# Minibinder design against a Lactobacillaceae transposase family protein

The binder covers a surface made mostly of β-strands on its target, a transposase family protein from Lactobacillaceae. This surface offers hydrophobic side chains, exposed backbone groups and several lysines. The complexes described here are computer models, so every contact and binding outcome is a prediction rather than a measurement.

Target sequence: MDDSIKDALGITDTRVTFDEKFKQTHSEEITPKGVAYVWNLKLSYPMNCPNCKKRMNYNGTKTVIHQAIPTGTKLNFFRIRKQKYLCKYCGNTEIAMLKDVTALYSFSLTPDQQEANH

Starting binder, 67 residues: MRFTKEQRKEIKPKFKEAVREVKERGEGNMSRFAVMILFQENFDELLDKYDEDDLIDYFLELVRQDN

Computed backbone of the complex, before any changes:
Amino acid sequence: MDDSIKDALGITDTRVTFDEKFKQTHSEEITPKGVAYVWNLKLSYPMNCPNCKKRMNYNGTKTVIHQAIPTGTKLNFFRIRKQKYLCKYCGNTEIAMLKDVTALYSFSLTPDQQEANH
Amino acid sequence: MRFTKEQRKEIKPKFKEAVREVKERGEGNMSRFAVMILFQENFDELLDKYDEDDLIDYFLELVRQDN
């Protein structure tokens, strides 16, 4: 994956890659707040069960969309296909966790919520 | 891939109110991105269990049916 694109998007977790499921690294979407780029990402790494300390099996994925920091007037979203895990010894399940979330935009998505907190 | 009859029996009742609301608002041309946002807000448990593309395909099928 092109590291300069990851740097431009503020992605510091080296385990994040562009998702090969998609032909393009991103798509454009029209949202109520403007035009957005949606970046197609994948997060998968070897994980050991916190209970059994044994290597967990891959167990499908779950896709999550997070709003990312805008670039100028363009909105950015991350569509992240996160690896899911199953421990065959104890049945524990886990999902891949993004190591550093500084690239995510942390603000209320509803203007009414922000006003109520005033 | 399309859901089996058994899977549709589980999923369709869960989608019913959201499908009705989307139809009433005339939003039958929702993008797959917009559907995914709706799913994260309302159907996270289905996203844990089923493929999101299959879920989106089925949801849009229901929205676009004439009852």
């Amino acid at each position: 994956m092109d590291d300069s694109i990851k740097d431009a998007l503020g992605i510091t977790d080296t385990r994040v890659t562009f998702d090969e499921k998609f032909k393009q690294t991103h798509s454009e979407e029209i949202t109520p707040k403007g035009v957005a780029y949606v970046w197609n990402l994948k997060l998968s790494y070897p994980m050991n069960c916190p209970n059994c300390k044994k290597r967990m099996n891959y167990n499908g994925t779950k896709t999550v969309i997070h709003q990312a920091i805008p670039t100028g007037t363009k909105l950015n979203f991350f569509r992240i296909r996160k690896q899911k895990y199953l421990c065959k010894y104890c049945g524990n399940t886990e999902i891949a966790m993004l190591k550093d979330v500084t690239a995510l935009y942390s603000f209320s998505l509803t203007p009414d919520q922000q006003e109520a907190n005033h | 891939m399309r859901f089996t009859k058994e899977q549709r029996k589980e999923i369709k009742p869960k989608f019913k109110e959201a499908v009705r609301e989307v139809k009433e608002r005339g939003e039958g041309n929702m993008s797959r991105f917009a559907v995914m946002i709706l799913f994260q807000e309302n159907f996270d448990e289905l996203l844990d269990k089923y493929d999101e593309d299959d879920l989106i395909d089925y949801f849009l099928e229901l929205v676009r049916q004439d009852n």

At the start, the binder's second helix lays Phe33, Met36, Ile37 and Gln40 around target Ile65. Binder Asp44 and Asp48 form salt bridges with target Lys62, and the third helix reaches target Thr63 and Lys21. Below, residues belong to the binder unless marked as the target's.

1. With isoleucine in place of Glu10 and methionine in place of Leu47, predicted affinity is lower than for the starting design. Position 10, in the first helix, has no lasting target contact either way. In the second helix, Leu47 grazes target Lys62, and methionine grazes target Thr63 as well. Met36 and Gln40 lose their packing against target Ile65 and Val64, respectively, which may explain the drop.

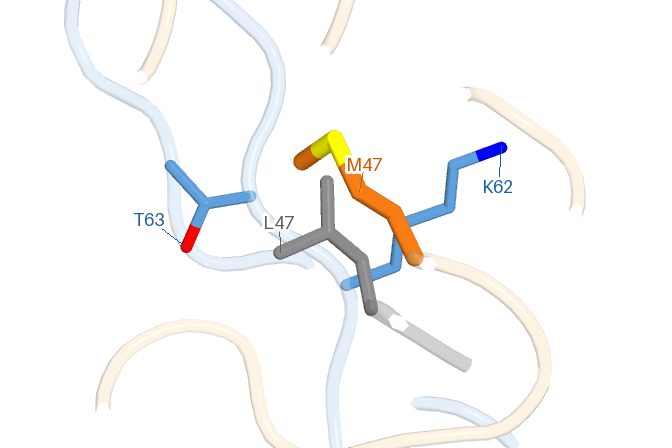
Methionine in place of Leu47 near target Lys62 and Thr63, with the old side chain gray, the new one orange and target residues blue. Only one of the repeated predictions is pictured each time, with dashes for its possible hydrogen bonds; the text follows the consensus of the predictions, so the two can differ.

2. Tryptophan in place of Ile37, asparagine in place of Asp51 and arginine in place of Glu52 are predicted to destabilize the complex greatly. The binder can no longer be placed reliably. Previously, Ile37 rests on target Ile65 and Glu52 hydrogen-bonds to target Thr63, while loop residue Asp51 has no regular partner. Tryptophan may be too bulky, or the added positive charge may suit the target's lysines poorly.

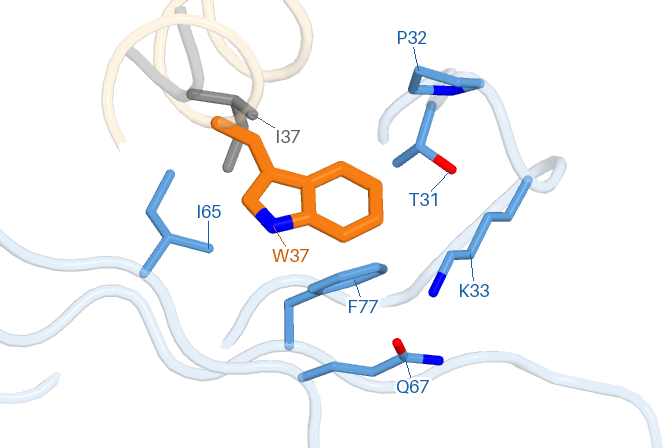
Tryptophan in place of Ile37, with target Pro32, Lys33, Ile65 and Phe77.

3. Predicted affinity is far lower with leucine in place of Ser31 and methionine in place of Asp48. No dependable model of the complex emerges. In the starting design, loop residue Ser31 hydrogen-bonds to target Glu29 and Asp48 pairs with target Lys62. Neither nonpolar side chain could reproduce these interactions.

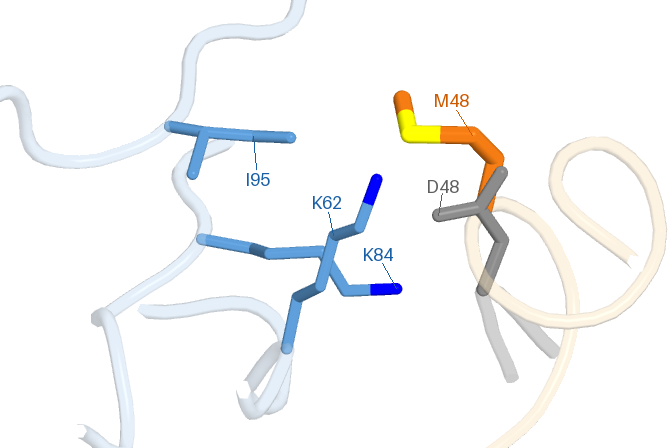
Methionine in place of Asp48, with target Lys62, Lys84 and Ile95.

4. Isoleucine in place of both Phe33 and Glu61 gives lower predicted affinity. Phe33 lies against target Glu29, Val38, Ile65 and Phe77. Isoleucine keeps these neighbors and adds target Thr31 and a backbone hydrogen bond to target Glu29, but the binder shifts. Position 61, in the third helix, stays out of the interface. A flat ring may fit this patch better than a branched side chain, even one that touches more residues.

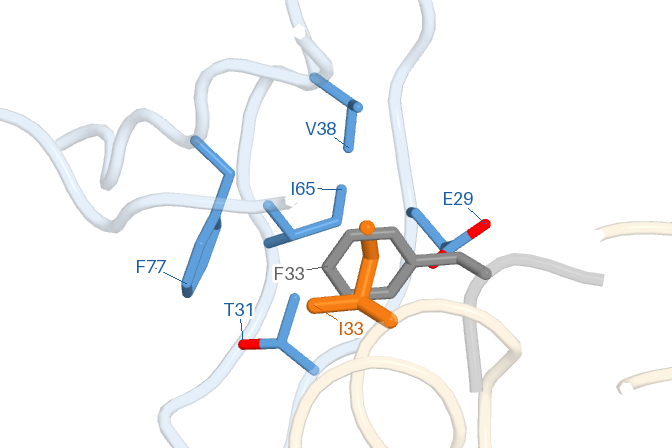
Isoleucine in place of Phe33, with target Glu29, Thr31, Val38, Ile65 and Phe77.

5. A design with methionine in place of Phe33 and tyrosine in place of both Leu47 and Asp48 has much lower predicted affinity. Its position on the target is uncertain. It gives up both the ring on the hydrophobic patch and a charge facing target Lys62, and either loss could matter.

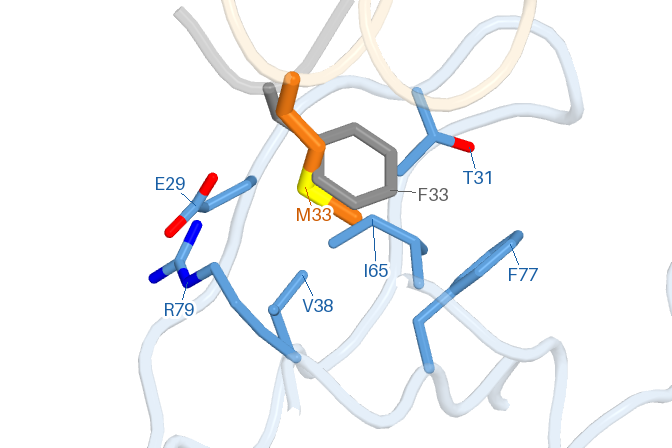
Methionine in place of Phe33, with target Val38, Ile65, Phe77 and Arg79.

6. Leucine in place of Phe33, together with arginine in place of Gln40, is predicted to destabilize the complex severely. The new contacts cannot be read with confidence. Gln40 originally lies along target Val64 and Ile65 and hydrogen-bonds to the latter's backbone. The longer, charged arginine may be unable to match that fit, though the missing ring could also contribute.

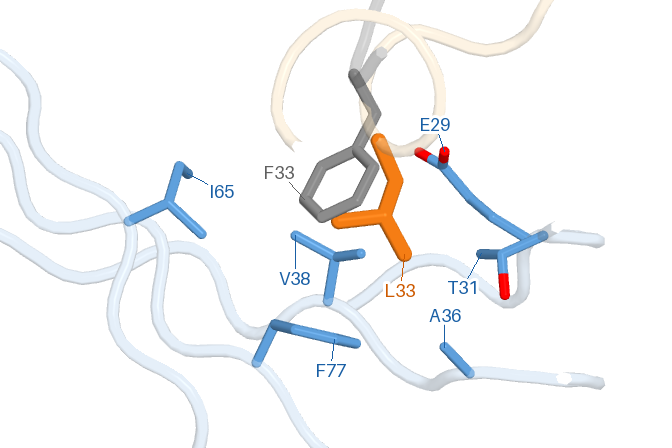
Leucine in place of Phe33, with target Val38, Ile65 and Phe77.

7. With valine in place of Leu47 and glutamine in place of Glu52, predicted affinity is far lower. The binder finds no convincing placement. Leu47 only brushes target Lys62, and glutamine could in principle keep the hydrogen bond from Glu52 to target Thr63, so the old contacts do not explain a loss this large.

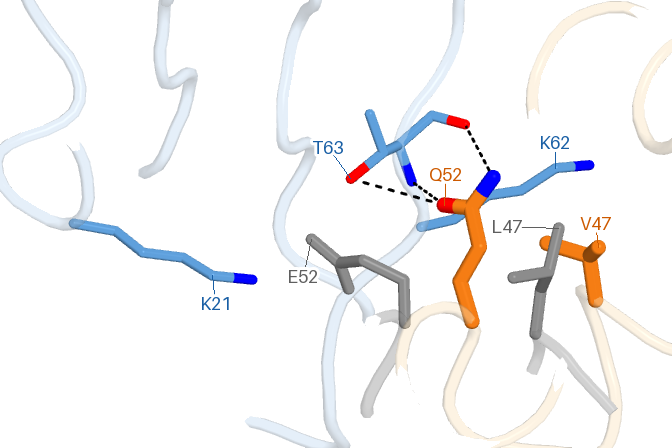
Glutamine in place of Glu52 and valine in place of Leu47, with target Lys21, Lys62 and Thr63.

8. With leucine in place of Glu27, threonine in place of Ala34 and threonine in place of Glu52, predicted affinity is higher. Positions 27 and 34 have no persistent target contact before or after. Thr52 stays against target Thr63, now hydrogen-bonding to its backbone, and adds a backbone-to-backbone bond with target Thr61. The backbones of Leu47 and Tyr50 gain bonds to target Lys84, and Leu47 takes over from Asp48 in packing against target Lys62. The shorter side chain at 52 may let this segment settle closer, although its effect is not isolated. All three replacements carry forward.

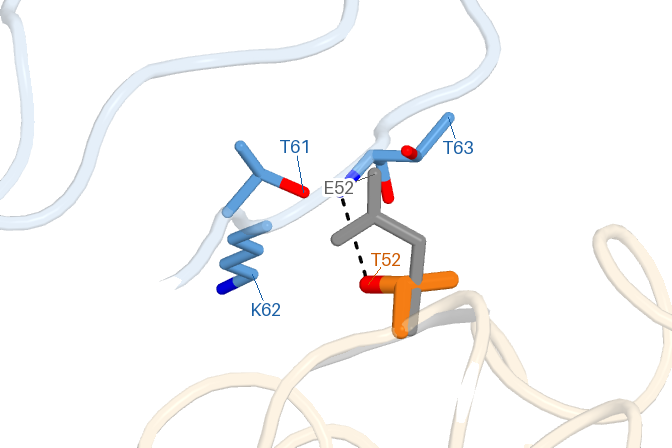
Threonine in place of Glu52, with target Thr61, Lys62 and Thr63 and the old binder overlaid on the new pose.

9. Lysine in place of Arg25 and leucine in place of Met36 are predicted to stabilize the complex relative to design 8. Position 25, in the first helix, engages no target residue steadily, and Leu36 covers target Thr63 and Ile65 just as methionine does. The contacts leave the gain unexplained, though the less flexible leucine may be easier to hold in position. Both replacements are kept.

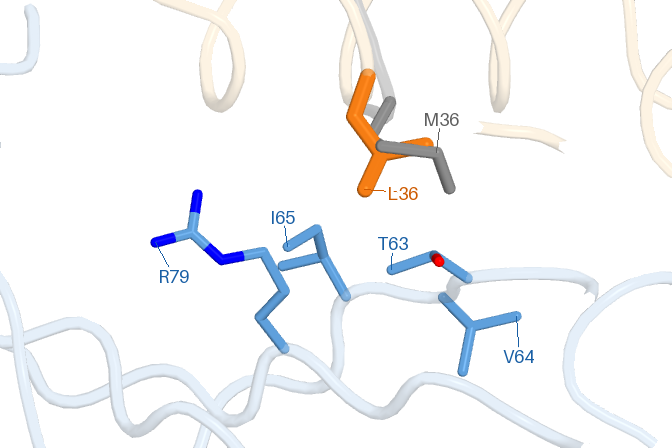
Leucine in place of Met36, with target Thr63, Val64, Ile65 and Arg79.

10. Phenylalanine in place of Ile37 and methionine in place of Leu47 give higher predicted affinity than design 9. There, Ile37 touches target Ile65, Phe107 and Leu109. The ring keeps the first and trades the others for target Pro32, Lys33 and Phe77. Thr34 now meets target Pro32 and Phe33 gains target Thr31 and Arg79, while Ser31 loses its hydrogen bond to target Glu29 and Phe33 its packing there. Met47 repeats leucine's contacts, so broader aromatic packing is a plausible but unproven cause. With both replacements, this becomes the best design so far.

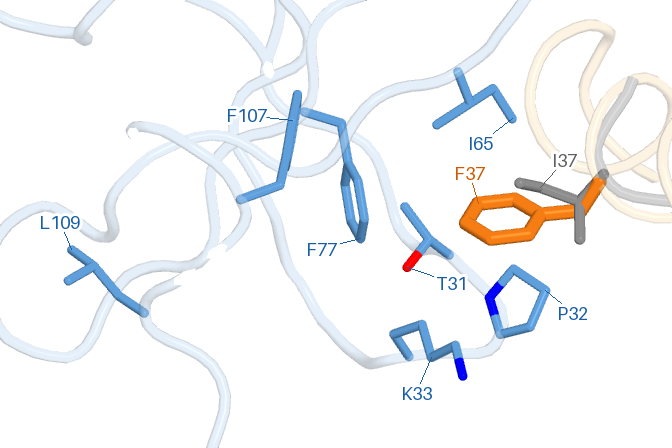
Phenylalanine in place of Ile37, with target Pro32, Lys33, Ile65, Phe77, Phe107 and Leu109.

11. Methionine in place of Gln40 and isoleucine in place of Asp44 are predicted to destabilize the complex greatly. No trustworthy arrangement is found. These side chains can supply neither the hydrogen bond to the backbone of target Ile65 nor the salt bridge to target Lys62, which suggests that this stretch needs polar partners.

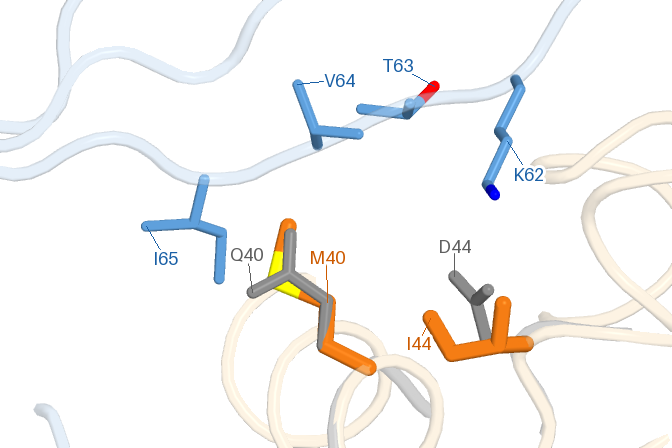
Methionine in place of Gln40 and isoleucine in place of Asp44, overlaid on the earlier pose beside target Lys62 through Ile65.

12. With asparagine in place of Ser31 and histidine in place of Lys49, predicted affinity is essentially unchanged. Ser31 by now only skims target Glu29 and Ile30, whereas asparagine hydrogen-bonds to the latter's backbone. Either residue at 49 makes only glancing contact with target Lys84. The new bond may merely replace one to water, and design 10 remains the best design so far.

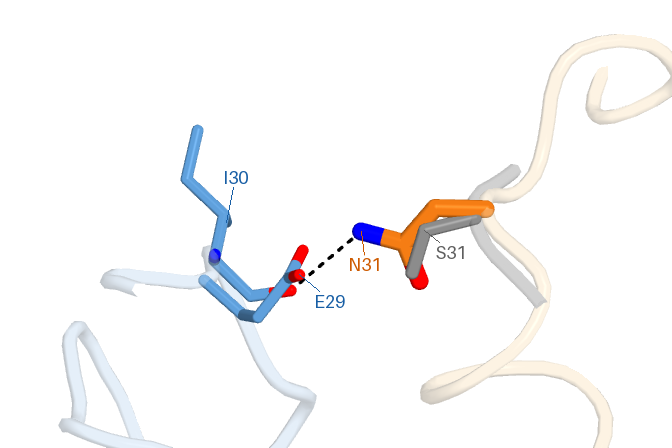
Asparagine in place of Ser31, with target Glu29 and Ile30.

13. Asparagine in place of Arg2, isoleucine in place of Ala18 and lysine in place of Leu60 leave predicted affinity about the same. They sit near the N-terminus, in the first helix and in the third helix, respectively. Neither old nor new residues contact the target consistently, which fits the outcome, and the replacements are not kept.

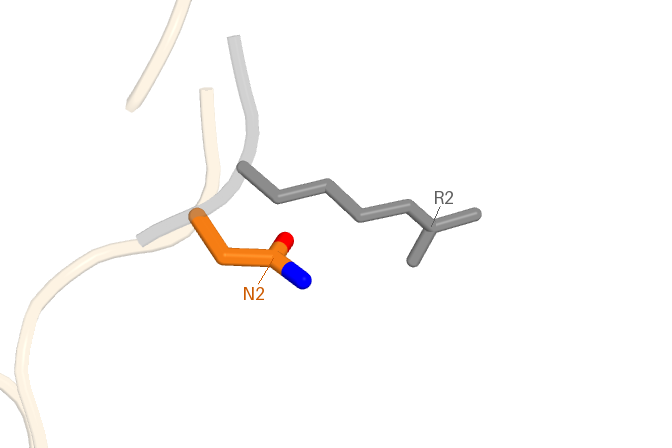
Asparagine in place of Arg2, with no target residue near enough to draw.

14. With methionine in place of Leu36 and histidine in place of Met47, predicted affinity is much lower. The binding geometry is unresolved. In design 10, Leu36 contacts target Thr63, Ile65 and Arg79, while Met47 lies along target Lys62 and bonds through its backbone to target Lys84. Earlier designs hold their position with Met36, so suspicion falls more on histidine, whose polar ring may fit poorly against the lysine's hydrocarbon stem.

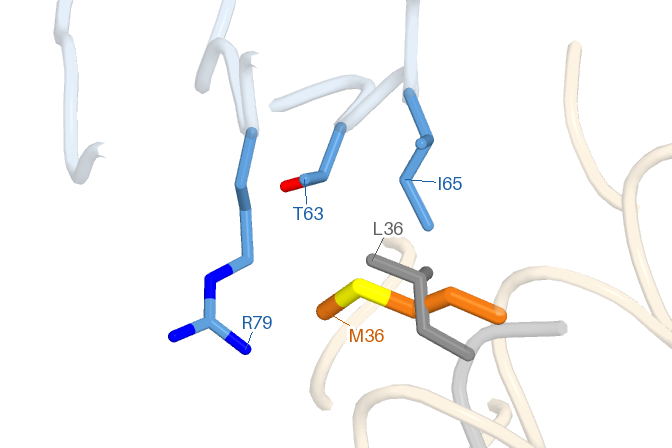
Methionine in place of Leu36, with target Thr63, Ile65 and Arg79.

15. Alanine in place of Leu36, leucine in place of Phe37 and glutamine in place of Asp51 are predicted to destabilize the complex. The smaller residues at 36 and 37 retain only target Ile65. Asp51, which in design 10 hydrogen-bonds to the backbone and side chain of target Thr61, gives way to a glutamine resting on target Gly60. Ser31 and Phe33 regain target Glu29, but Phe33 loses target Arg79 and Thr34 loses target Pro32. Thinner packing and missing hydrogen bonds could both contribute.

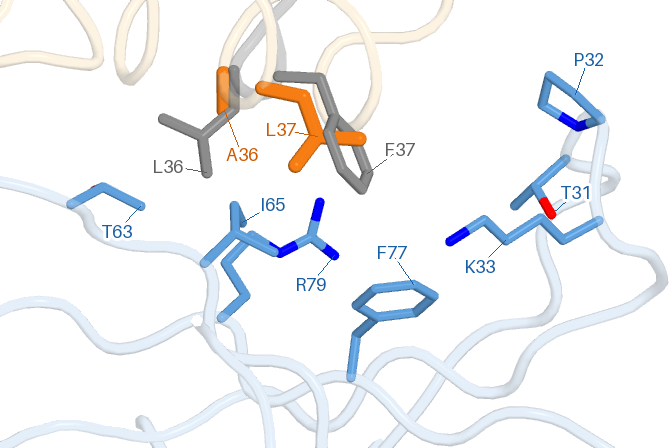
Leucine in place of Phe37 and alanine in place of Leu36, with target Pro32, Thr63, Ile65, Phe77 and Arg79.

16. Arginine in place of Gln40, phenylalanine in place of Tyr50 and asparagine in place of Thr52 give far lower predicted affinity. Arg40 hardly reaches target Ile65, and Phe50 lacks the backbone bond that Tyr50 makes to target Lys84. Asn52 still bonds to the backbone of target Thr63, but no longer to that of target Thr61. Met47 loses its contacts and Asp51 a hydrogen bond. New packing by Phe33 and Asp48 apparently cannot offset the loss of so much of the hydrogen-bond network.

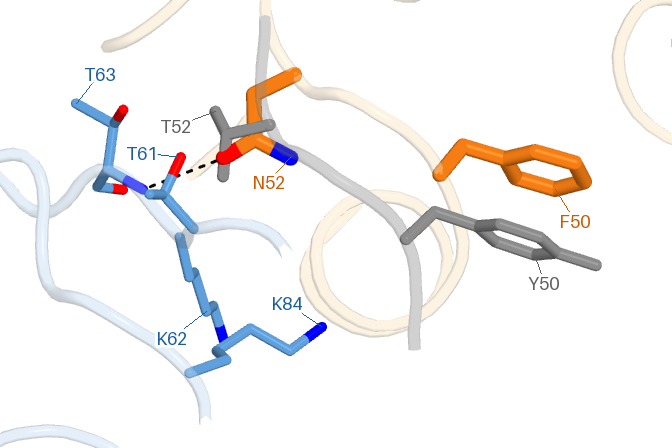
Asparagine in place of Thr52 and phenylalanine in place of Tyr50, with target Thr61, Lys62, Thr63 and Lys84.

17. With tyrosine in place of Asp48 and asparagine in place of Asp51, predicted affinity is lower. Tyrosine keeps the backbone bond to target Lys84 and reaches target Ile95, but forfeits the salt bridge with target Lys62. Asn51 holds the side chain of target Thr61 but not its backbone. Near these lysines, acidic groups seem to be worth more than the added hydrophobic contact.

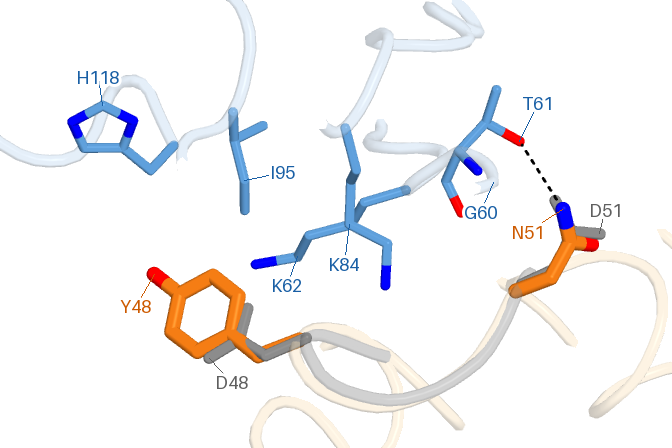
Tyrosine in place of Asp48 and asparagine in place of Asp51, with target Thr61, Lys62, Lys84 and Ile95.

Design 10 is the best overall, with a confidently modeled interface and far higher predicted affinity than the start. It carries Lys25, Leu27, Thr34, Leu36, Phe37, Met47 and Thr52.

Final sequence: MRFTKEQRKEIKPKFKEAVREVKEKGLGNMSRFTVLFLFQENFDELMDKYDTDDLIDYFLELVRQDN

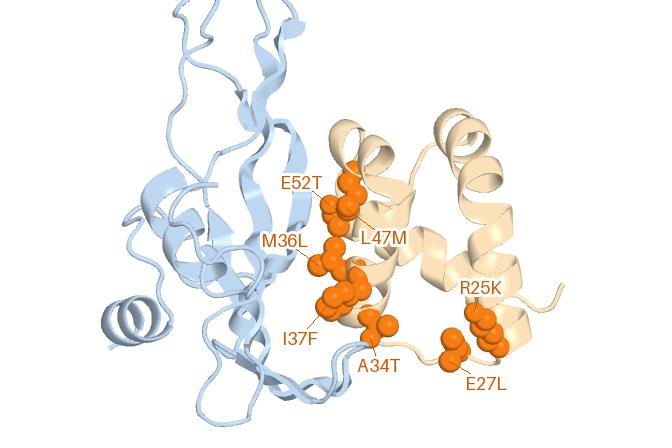
The whole final complex, with the target pale blue, the binder pale orange and side chains that differ from the start as orange spheres.

The predictions favor a helix that covers the patch around target Ile65 and Phe77 with phenylalanines at 33 and 37 and leucine at 36, while Gln40 hydrogen-bonds to the target's backbone. Further along they favor aspartates: at 44 and 48 for target Lys62, at 51 for target Thr61 and, though never varied, at 53 for target Lys21. Methionine or leucine suits position 47, and threonine at 52 accompanies backbone pairing with the target's strand.

Because every design combines replacements, each single preference is an inference. On that basis, the predictions argue against shrinking the hydrophobic cluster, placing tryptophan at 37, replacing Gln40 or removing the aspartates at the interface. They also show that a new contact is not enough to raise predicted affinity, particularly when it comes with the loss of an aromatic ring, a salt bridge or a backbone hydrogen bond.